We start with a 92-residue minibinder that lays two helices and a loop against its target, a nuclease. Every structure and every effect on binding that I describe is computed, not measured.

Here is the target, which may be one domain of the nuclease: MRESKIERDFCKYATKSGCIAYKFSSPARRGVPDRLIVCPNGVSFFIEFKNETGNLSVMQLREIQKLRDRGQRVYVCDHKGQAETILDLELTGAV

And here is the starting design: MSKEEEFLLAFARLMKKHAKIAKELRIIRENADKGIDPEEVKRLKKENEKLRKELDEFFKKFPDLLSKESHELVVKEFDKTEKELNEAIAKQ

This is the structural model for those sequences.
Amino acid sequence: MRESKIERDFCKYATKSGCIAYKFSSPARRGVPDRLIVCPNGVSFFIEFKNETGNLSVMQLREIQKLRDRGQRVYVCDHKGQAETILDLELTGAV
Amino acid sequence: MSKEEEFLLAFARLMKKHAKIAKELRIIRENADKGIDPEEVKRLKKENEKLRKELDEFFKKFPDLLSKESHELVVKEFDKTEKELNEAIAKQ
Repeated sequence: MRESKIERDFCKYATKSGCIAYKFSSPARRGVPDRLIVCPNGVSFFIEFKNETGNLSVMQLREIQKLRDRGQRVYVCDHKGQAETILDLELTGAV
Repeated sequence: MSKEEEFLLAFARLMKKHAKIAKELRIIRENADKGIDPEEVKRLKKENEKLRKELDEFFKKFPDLLSKESHELVVKEFDKTEKELNEAIAKQ
């Protein structure tokens, strides 16, 4: 499975920050997020990467909402800086 | 609830619990010069062993939903925590 440059770069940033980025096997087919990020401060969140021109399918949006309804934080990012900012906010507890 | 949703929620719960154990152990190790509470380390070891058994059952139920690379990361993280707990017990 091939991952985008944005996803690879974010995962390196997350690892340097002390986090682990777990990848799921069939994210696009079932609408599941790309990764679960688990951090040393005890927070975790799901993150989905899309390109600048990509839109989420109705199925993806519905699955994201189901996770959010169950107390999970789920983010959709289209560039590295956005994802890094989210991680920094999660690590400081600002979210 | 779909199979994928059940998988994602259960996996997030297991990893959150493990991260909490690892955090508590890190704090104990960082403060070891002030004394280690042996009952706290024993409690964390017992909790980690329970999570390891839950993880084994989890991977049997959901064998192909986590990438192979990330499956290896989970195992590595649990092995690291177990090693550090054993070291903390040995120093008591």

The binder's first helix runs across a hydrophobic surface formed by the target's Tyr22, Phe24, Val32, Leu36, Phe46 and Leu67, with salt bridges to the target's Arg30 and Arg70. The binder's loop hydrogen-bonds to target residues Lys23 and Ser25, and its third helix rests on the target's Ile20 and Tyr22. Each mutant is made from the best design so far, which I call the working design, and is compared with it.

We begin with L66V, which is predicted to bind far less strongly than the starting design. Leu66, in the binder's loop, rests against the target's Phe24 while its backbone hydrogen-bonds to Ser25. With valine, no reliable complex emerges. Valine is shorter and branches next to the backbone, so it may both miss the ring and strain the loop. We keep leucine.

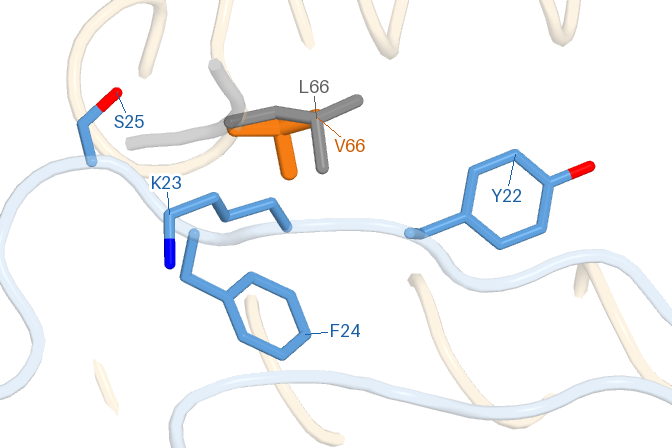
L66V is overlaid on the earlier pose, with the old side chain gray, the new one orange, and target residues Tyr22 through Ser25 blue. Dashes in these pictures mark polar contacts in a single prediction; the description keeps to bonds found in a majority of the models.

With F7I in place, predicted binding falls steeply. The binder's Phe7, on the first helix, meets that same Phe24 of the target, and the mutant has no convincing placement. I infer that hydrophobicity alone is not enough, and that the reach or flat face of the ring matters. Phenylalanine stays.

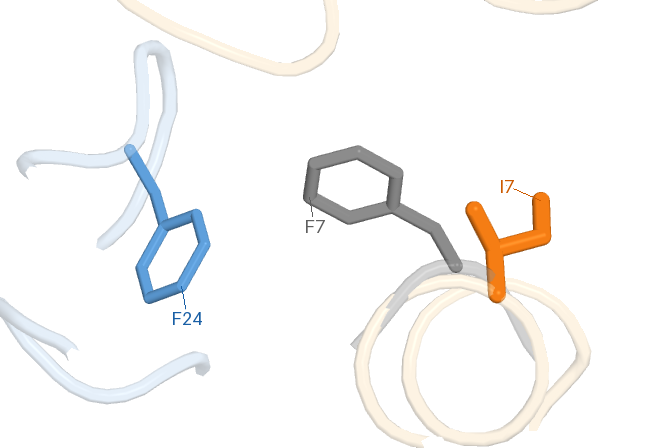
F7I is overlaid on the earlier pose beside the target's Phe24.

The expectation for V74A is that it strengthens binding. Val74, on the binder's third helix, leans on the target's Tyr22, whereas alanine only grazes it. Elsewhere, the binder's Glu5 is no longer close to the like-charged Glu63 of the target. Less crowding or less repulsion could help, though the contacts do not settle which. This mutant becomes the working design.

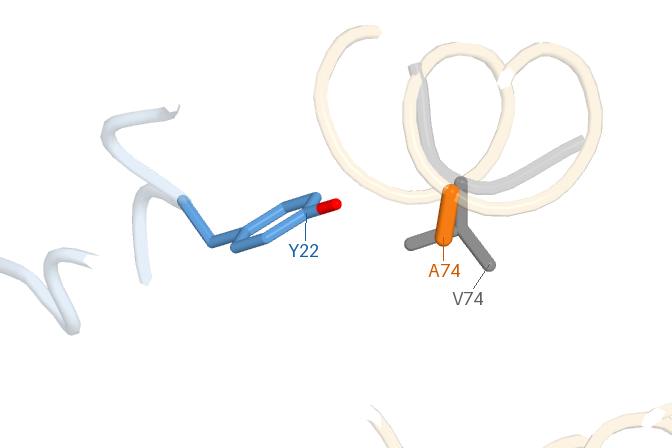
V74A is shown beside the target's Tyr22.

Mutant S67A behaves in the modelling as a severely compromised binder. Ser67, in the binder's loop, touches the target's Lys23 and uses its backbone to hydrogen-bond to both Lys23 and Ser25. Alanine has the same backbone atoms, yet gives no dependable complex. Perhaps the serine hydroxyl helps hold the loop in register. We retain serine.

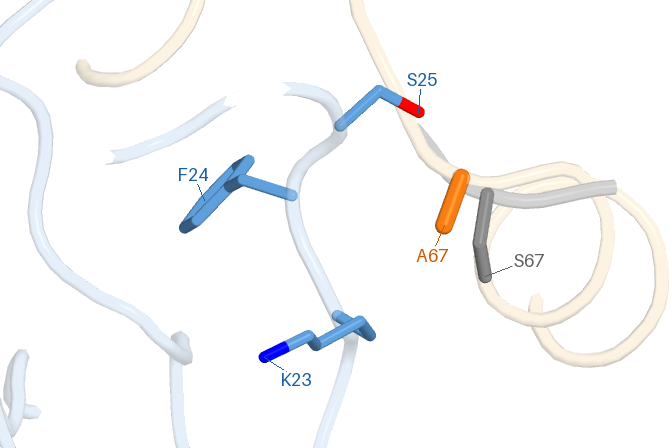
S67A is overlaid on the earlier pose near the target's Lys23, Phe24 and Ser25.

Next is S67Q, a large predicted regression from the working design. The binder's Ser67 sits directly against the target's Lys23, and with glutamine the binder cannot be placed with any certainty. Glutamine can form hydrogen bonds, but farther from the backbone, so this site seems to need compactness as well as polarity.

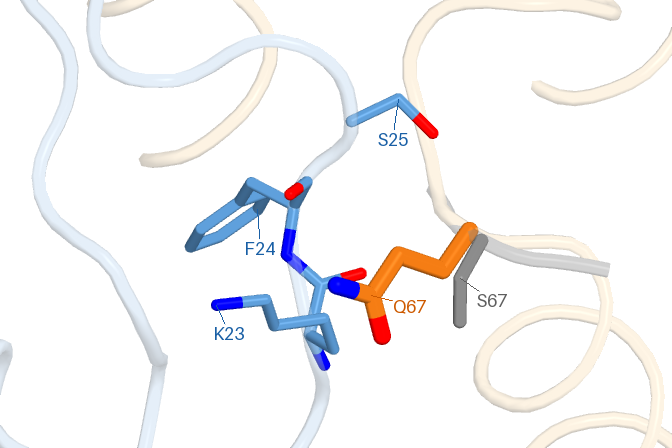
S67Q is overlaid on the earlier pose with target residues Lys23 through Ser25.

After K16R, predicted affinity for the target improves. In the working design, Lys16 on the first helix touches the target's Gly42. Arginine instead lies against the target's strand residues Val43 and Ser44 and hydrogen-bonds to Ser44. Its broad guanidinium group plausibly suits this spot, offering both surface and hydrogen-bond donors. The binder's Phe11 loses contact with the target's Phe24, but we carry K16R forward.

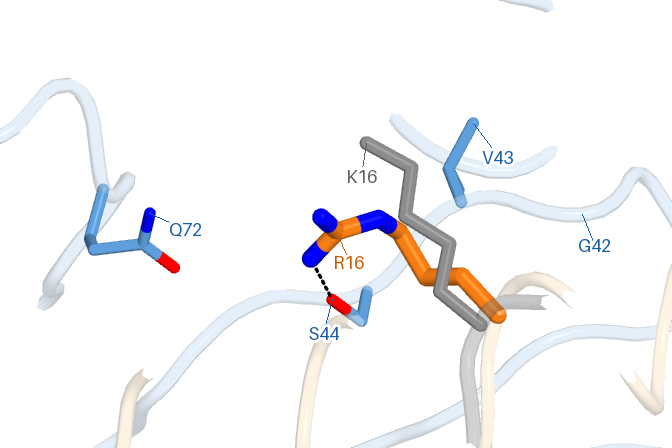
K16R is shown with the target's Gly42, Val43, Ser44 and Gln72.

When D79N is assessed, it is predicted to bind about as strongly as the working design. Position 79, on the binder's third helix, makes no lasting contact with the target as either aspartate or asparagine, which probably explains why its charge matters little. A salt bridge appears between the binder's Asp64 and the target's Arg30, without evident benefit. We leave Asp79 alone.

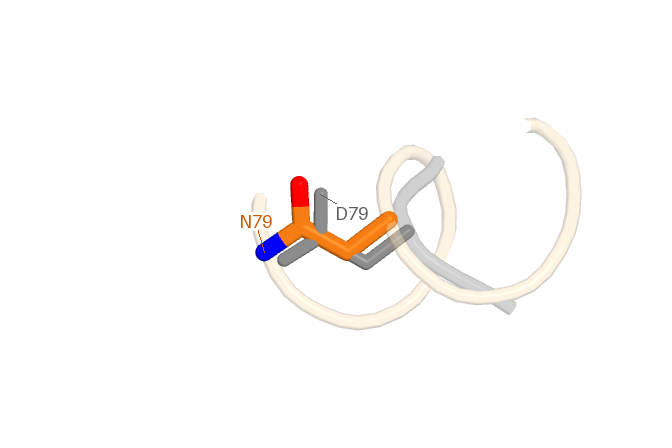
D79N is shown with no target residue close enough to be drawn.

With S67Y in place, computed binding drops sharply. In the working design, the binder's Ser67 makes its backbone bonds to the target's Lys23 and Ser25, and its hydroxyl also bonds to the Lys23 backbone. Tyrosine yields no trustworthy arrangement. Its hydroxyl sits at the far end of a bulky ring, so, like alanine and glutamine, it probably cannot reproduce serine's close polar fit.

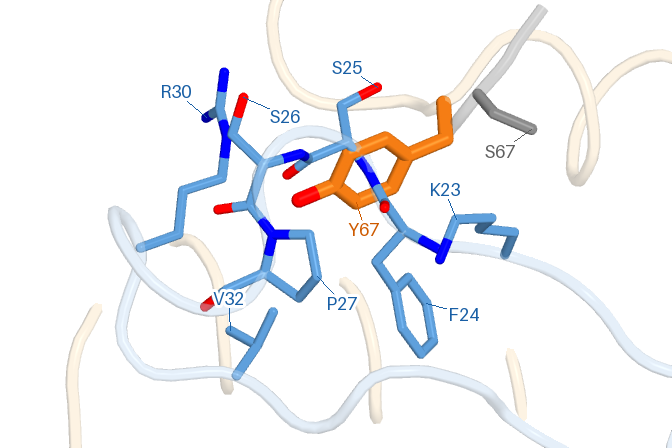
S67Y is overlaid on the earlier pose near target residues Lys23 through Pro27, Arg30 and Val32.

The prediction for A12S is that it greatly weakens binding. Ala12, on the binder's first helix, nestles against the target's Leu36 and Phe46. Serine adds just one oxygen, yet the binder's position becomes uncertain. The likely cost is burying a hydroxyl against nonpolar side chains that cannot replace its bonds to water. Alanine stays.

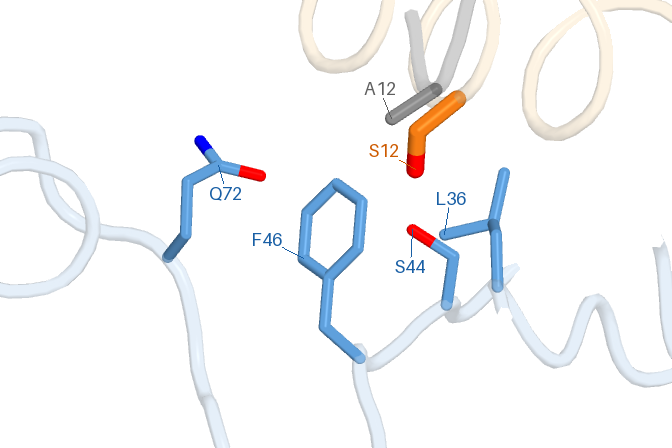
A12S is overlaid on the earlier pose among the target's Leu36, Ser44, Phe46 and Gln72.

Mutant L8R is modelled as a much poorer binder. The binder's Leu8, one helical turn from Ala12, is surrounded by the target's Phe24, Val32, Phe46 and Leu67. No credible complex is found with arginine, presumably because it brings a charge into this hydrophobic cluster. The side chain that suits position 16 meets very different surroundings here, and we keep leucine.

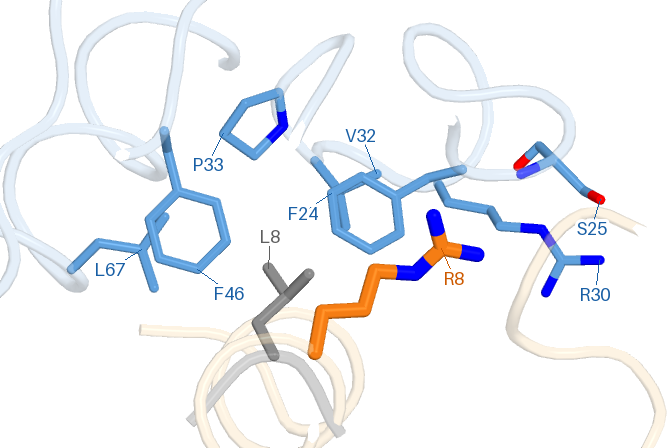
L8R is overlaid on the earlier pose among target residues including Phe24, Val32, Phe46 and Leu67.

Now A12F, which is computed to be a major step back from the working design. Where the binder's Ala12 fits a methyl group against the target's Leu36 and Phe46, phenylalanine leaves us without a well-defined complex. A ring would suit those neighbours chemically, so I suspect there is too little room between the helix and the target's strands.

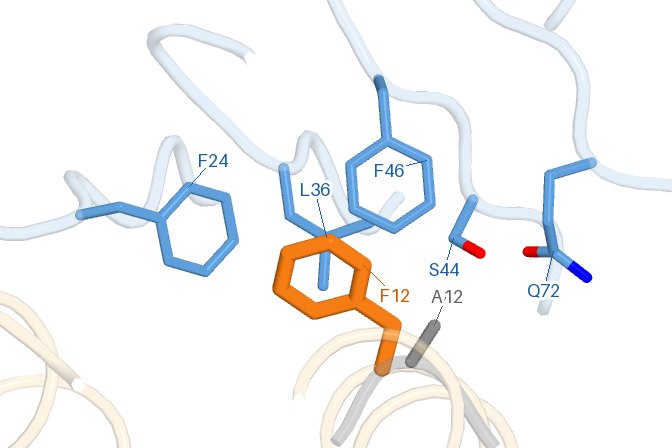
A12F is overlaid on the earlier pose near target residues including Phe24, Leu36 and Phe46.

After L65M, modelled affinity is improved. In the binder's loop, leucine and methionine both make a backbone-to-backbone hydrogen bond with the target's Ser25, and both lie against its Arg30. The one new feature, the binder's Lys3 approaching the like-charged Arg30, should hardly help. So the contacts do not explain the gain, although flexible methionine may settle more comfortably. L65M joins V74A and K16R in the working design.

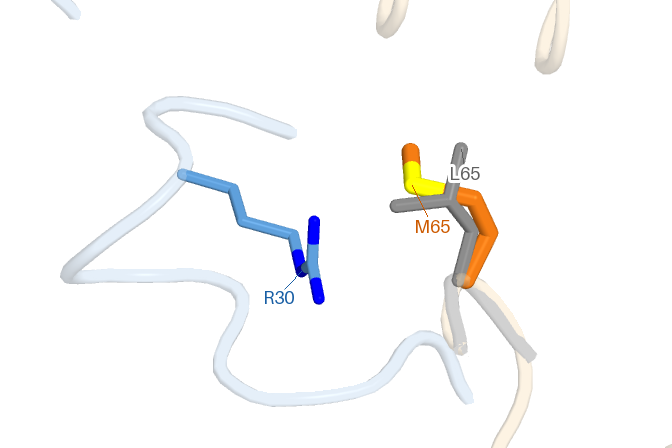
L65M is shown beside the target's Arg30.

Assessed against the target, S70M is expected to bind far less strongly than the working design. Ser70, on the binder's third helix, tucks against the target's Tyr22 and Lys23 and hydrogen-bonds to the Lys23 backbone. The mutant has no clear binding position. Methionine removes the hydroxyl and adds bulk, and either could be responsible. Serine remains.

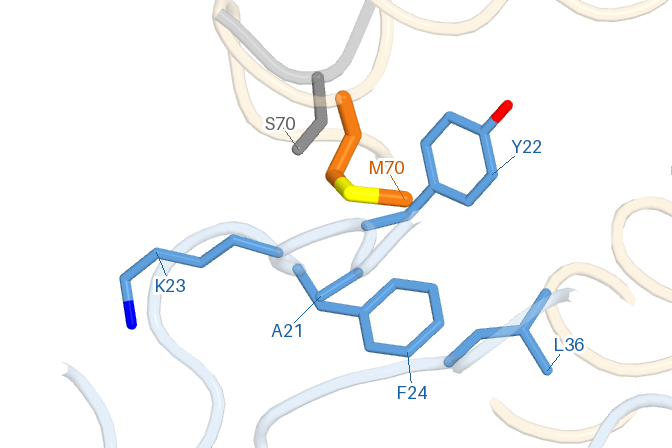
S70M is overlaid on the earlier pose with target residues Ala21 through Phe24 and Leu36.

With A74R in place, predicted binding falls a long way. In the working design, Ala74 now sits against the target's Tyr22, and arginine gives no reliable placement. Since alanine also does better than valine, I infer that the third helix prefers a small side chain where it passes this ring, though arginine's charge may contribute. We keep alanine.

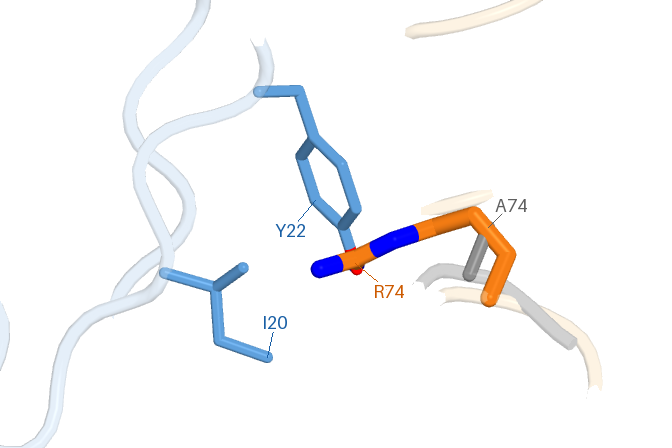
A74R is overlaid on the earlier pose beside the target's Ile20 and Tyr22.

The calculation suggests that L9W weakens binding. Leu9, on the binder's first helix, touches the target's Leu67, Arg70 and Gln72. Tryptophan keeps the two polar neighbours but loses Leu67. The binder's Met15, Arg16 and Ser67 also lose their packing against the target's Val38, Ser44 and Lys23, respectively, while the binder's own Lys23 meets the target's Asn41. The large ring seems to shift the wider interface, so we stay with leucine.

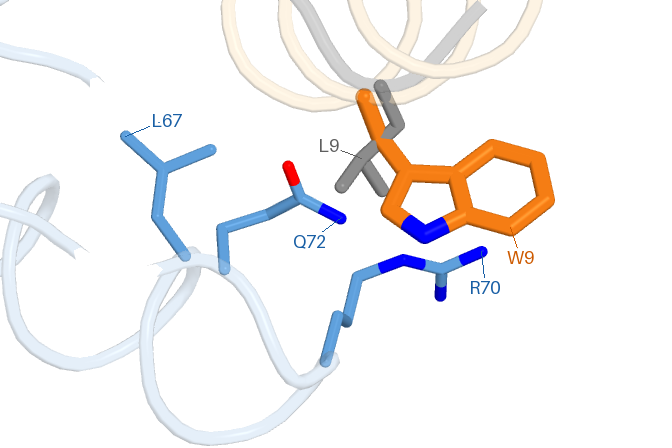
L9W is shown with the target's Leu67, Arg70 and Gln72.

Mutant R26E behaves in the predictions as roughly equivalent to the working design. Arg26, on the binder's first helix, hydrogen-bonds to the backbone of the target's Pro40, whereas glutamate finds no consistent partner. The binder's Ala12 also loses touch with the target's Phe46. The bond to Pro40 apparently adds little, as is common where water can take over, but with no gain we retain Arg26.

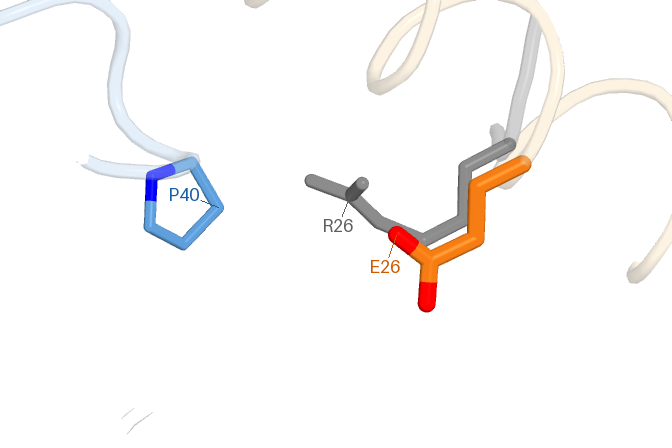
R26E is shown near the target's Pro40.

Then we have A12Q, a steep regression in computed binding. The binder's Ala12 lies close against the target's Leu36 and Phe46, and with glutamine no convincing complex emerges. Glutamine is both larger and more polar, so it probably combines the difficulties of phenylalanine and serine.

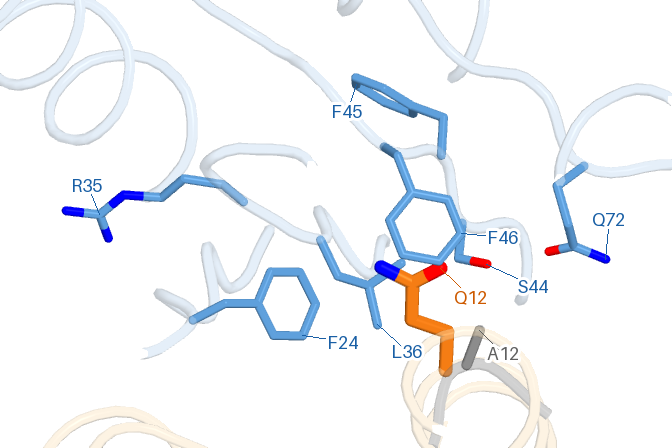
A12Q is overlaid on the earlier pose among target residues including Leu36, Ser44 and Phe46.

After S70F, expected affinity is greatly reduced. The binder's Ser70 contacts the target's Tyr22 and bonds to the backbone of its Lys23, and the mutant cannot be positioned dependably. One might imagine phenylalanine pairing with the tyrosine, but, as with methionine, extra hydrophobic surface appears to be no replacement for a small hydrogen-bonding side chain. We keep serine.

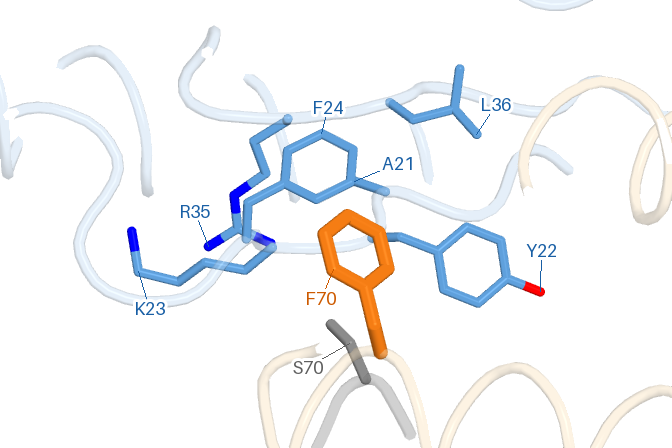
S70F is overlaid on the earlier pose with target residues Ala21 through Phe24, Arg35 and Leu36.

The best design overall therefore carries V74A, K16R and L65M. It is predicted to bind far better than the starting design, and its interface is modelled with confidence.

Here is its sequence: MSKEEEFLLAFARLMRKHAKIAKELRIIRENADKGIDPEEVKRLKKENEKLRKELDEFFKKFPDMLSKESHELAVKEFDKTEKELNEAIAKQ

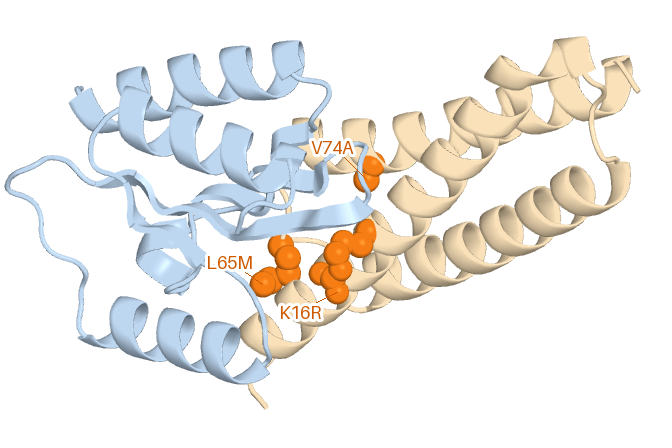
The whole final complex is shown with the target pale blue, the binder pale orange, and the side chains changed by V74A, K16R and L65M as orange spheres.

So what does this target want from a binder? Along the first helix, the predictions favor hydrophobic side chains of well-matched size: aromatic Phe7 against the target's Phe24, Leu8 in the nonpolar cluster, Leu9 reaching the target's Leu67, and little Ala12 over its Leu36 and Phe46. Farther along, they prefer arginine to lysine at binder position 16, where it bonds to the target's Ser44.

In the binder's loop and third helix, they favor methionine at 65, leucine at 66, compact serines at 67 and 70 beside the target's Lys23 backbone, and alanine at 74 against its Tyr22. The binder's Phe11, Met15 and Leu73 also contact that tyrosine, although their preferences are untested, while the substitutions tried at 26 and 79 make little difference.

The predictions argue against isoleucine at binder position 7 and valine at 66, a charge at 8, polarity at 12, losing either serine, and added bulk at 9, 12 or 74. They favor a close fit, in which the small side chains deserve as much care as the large ones.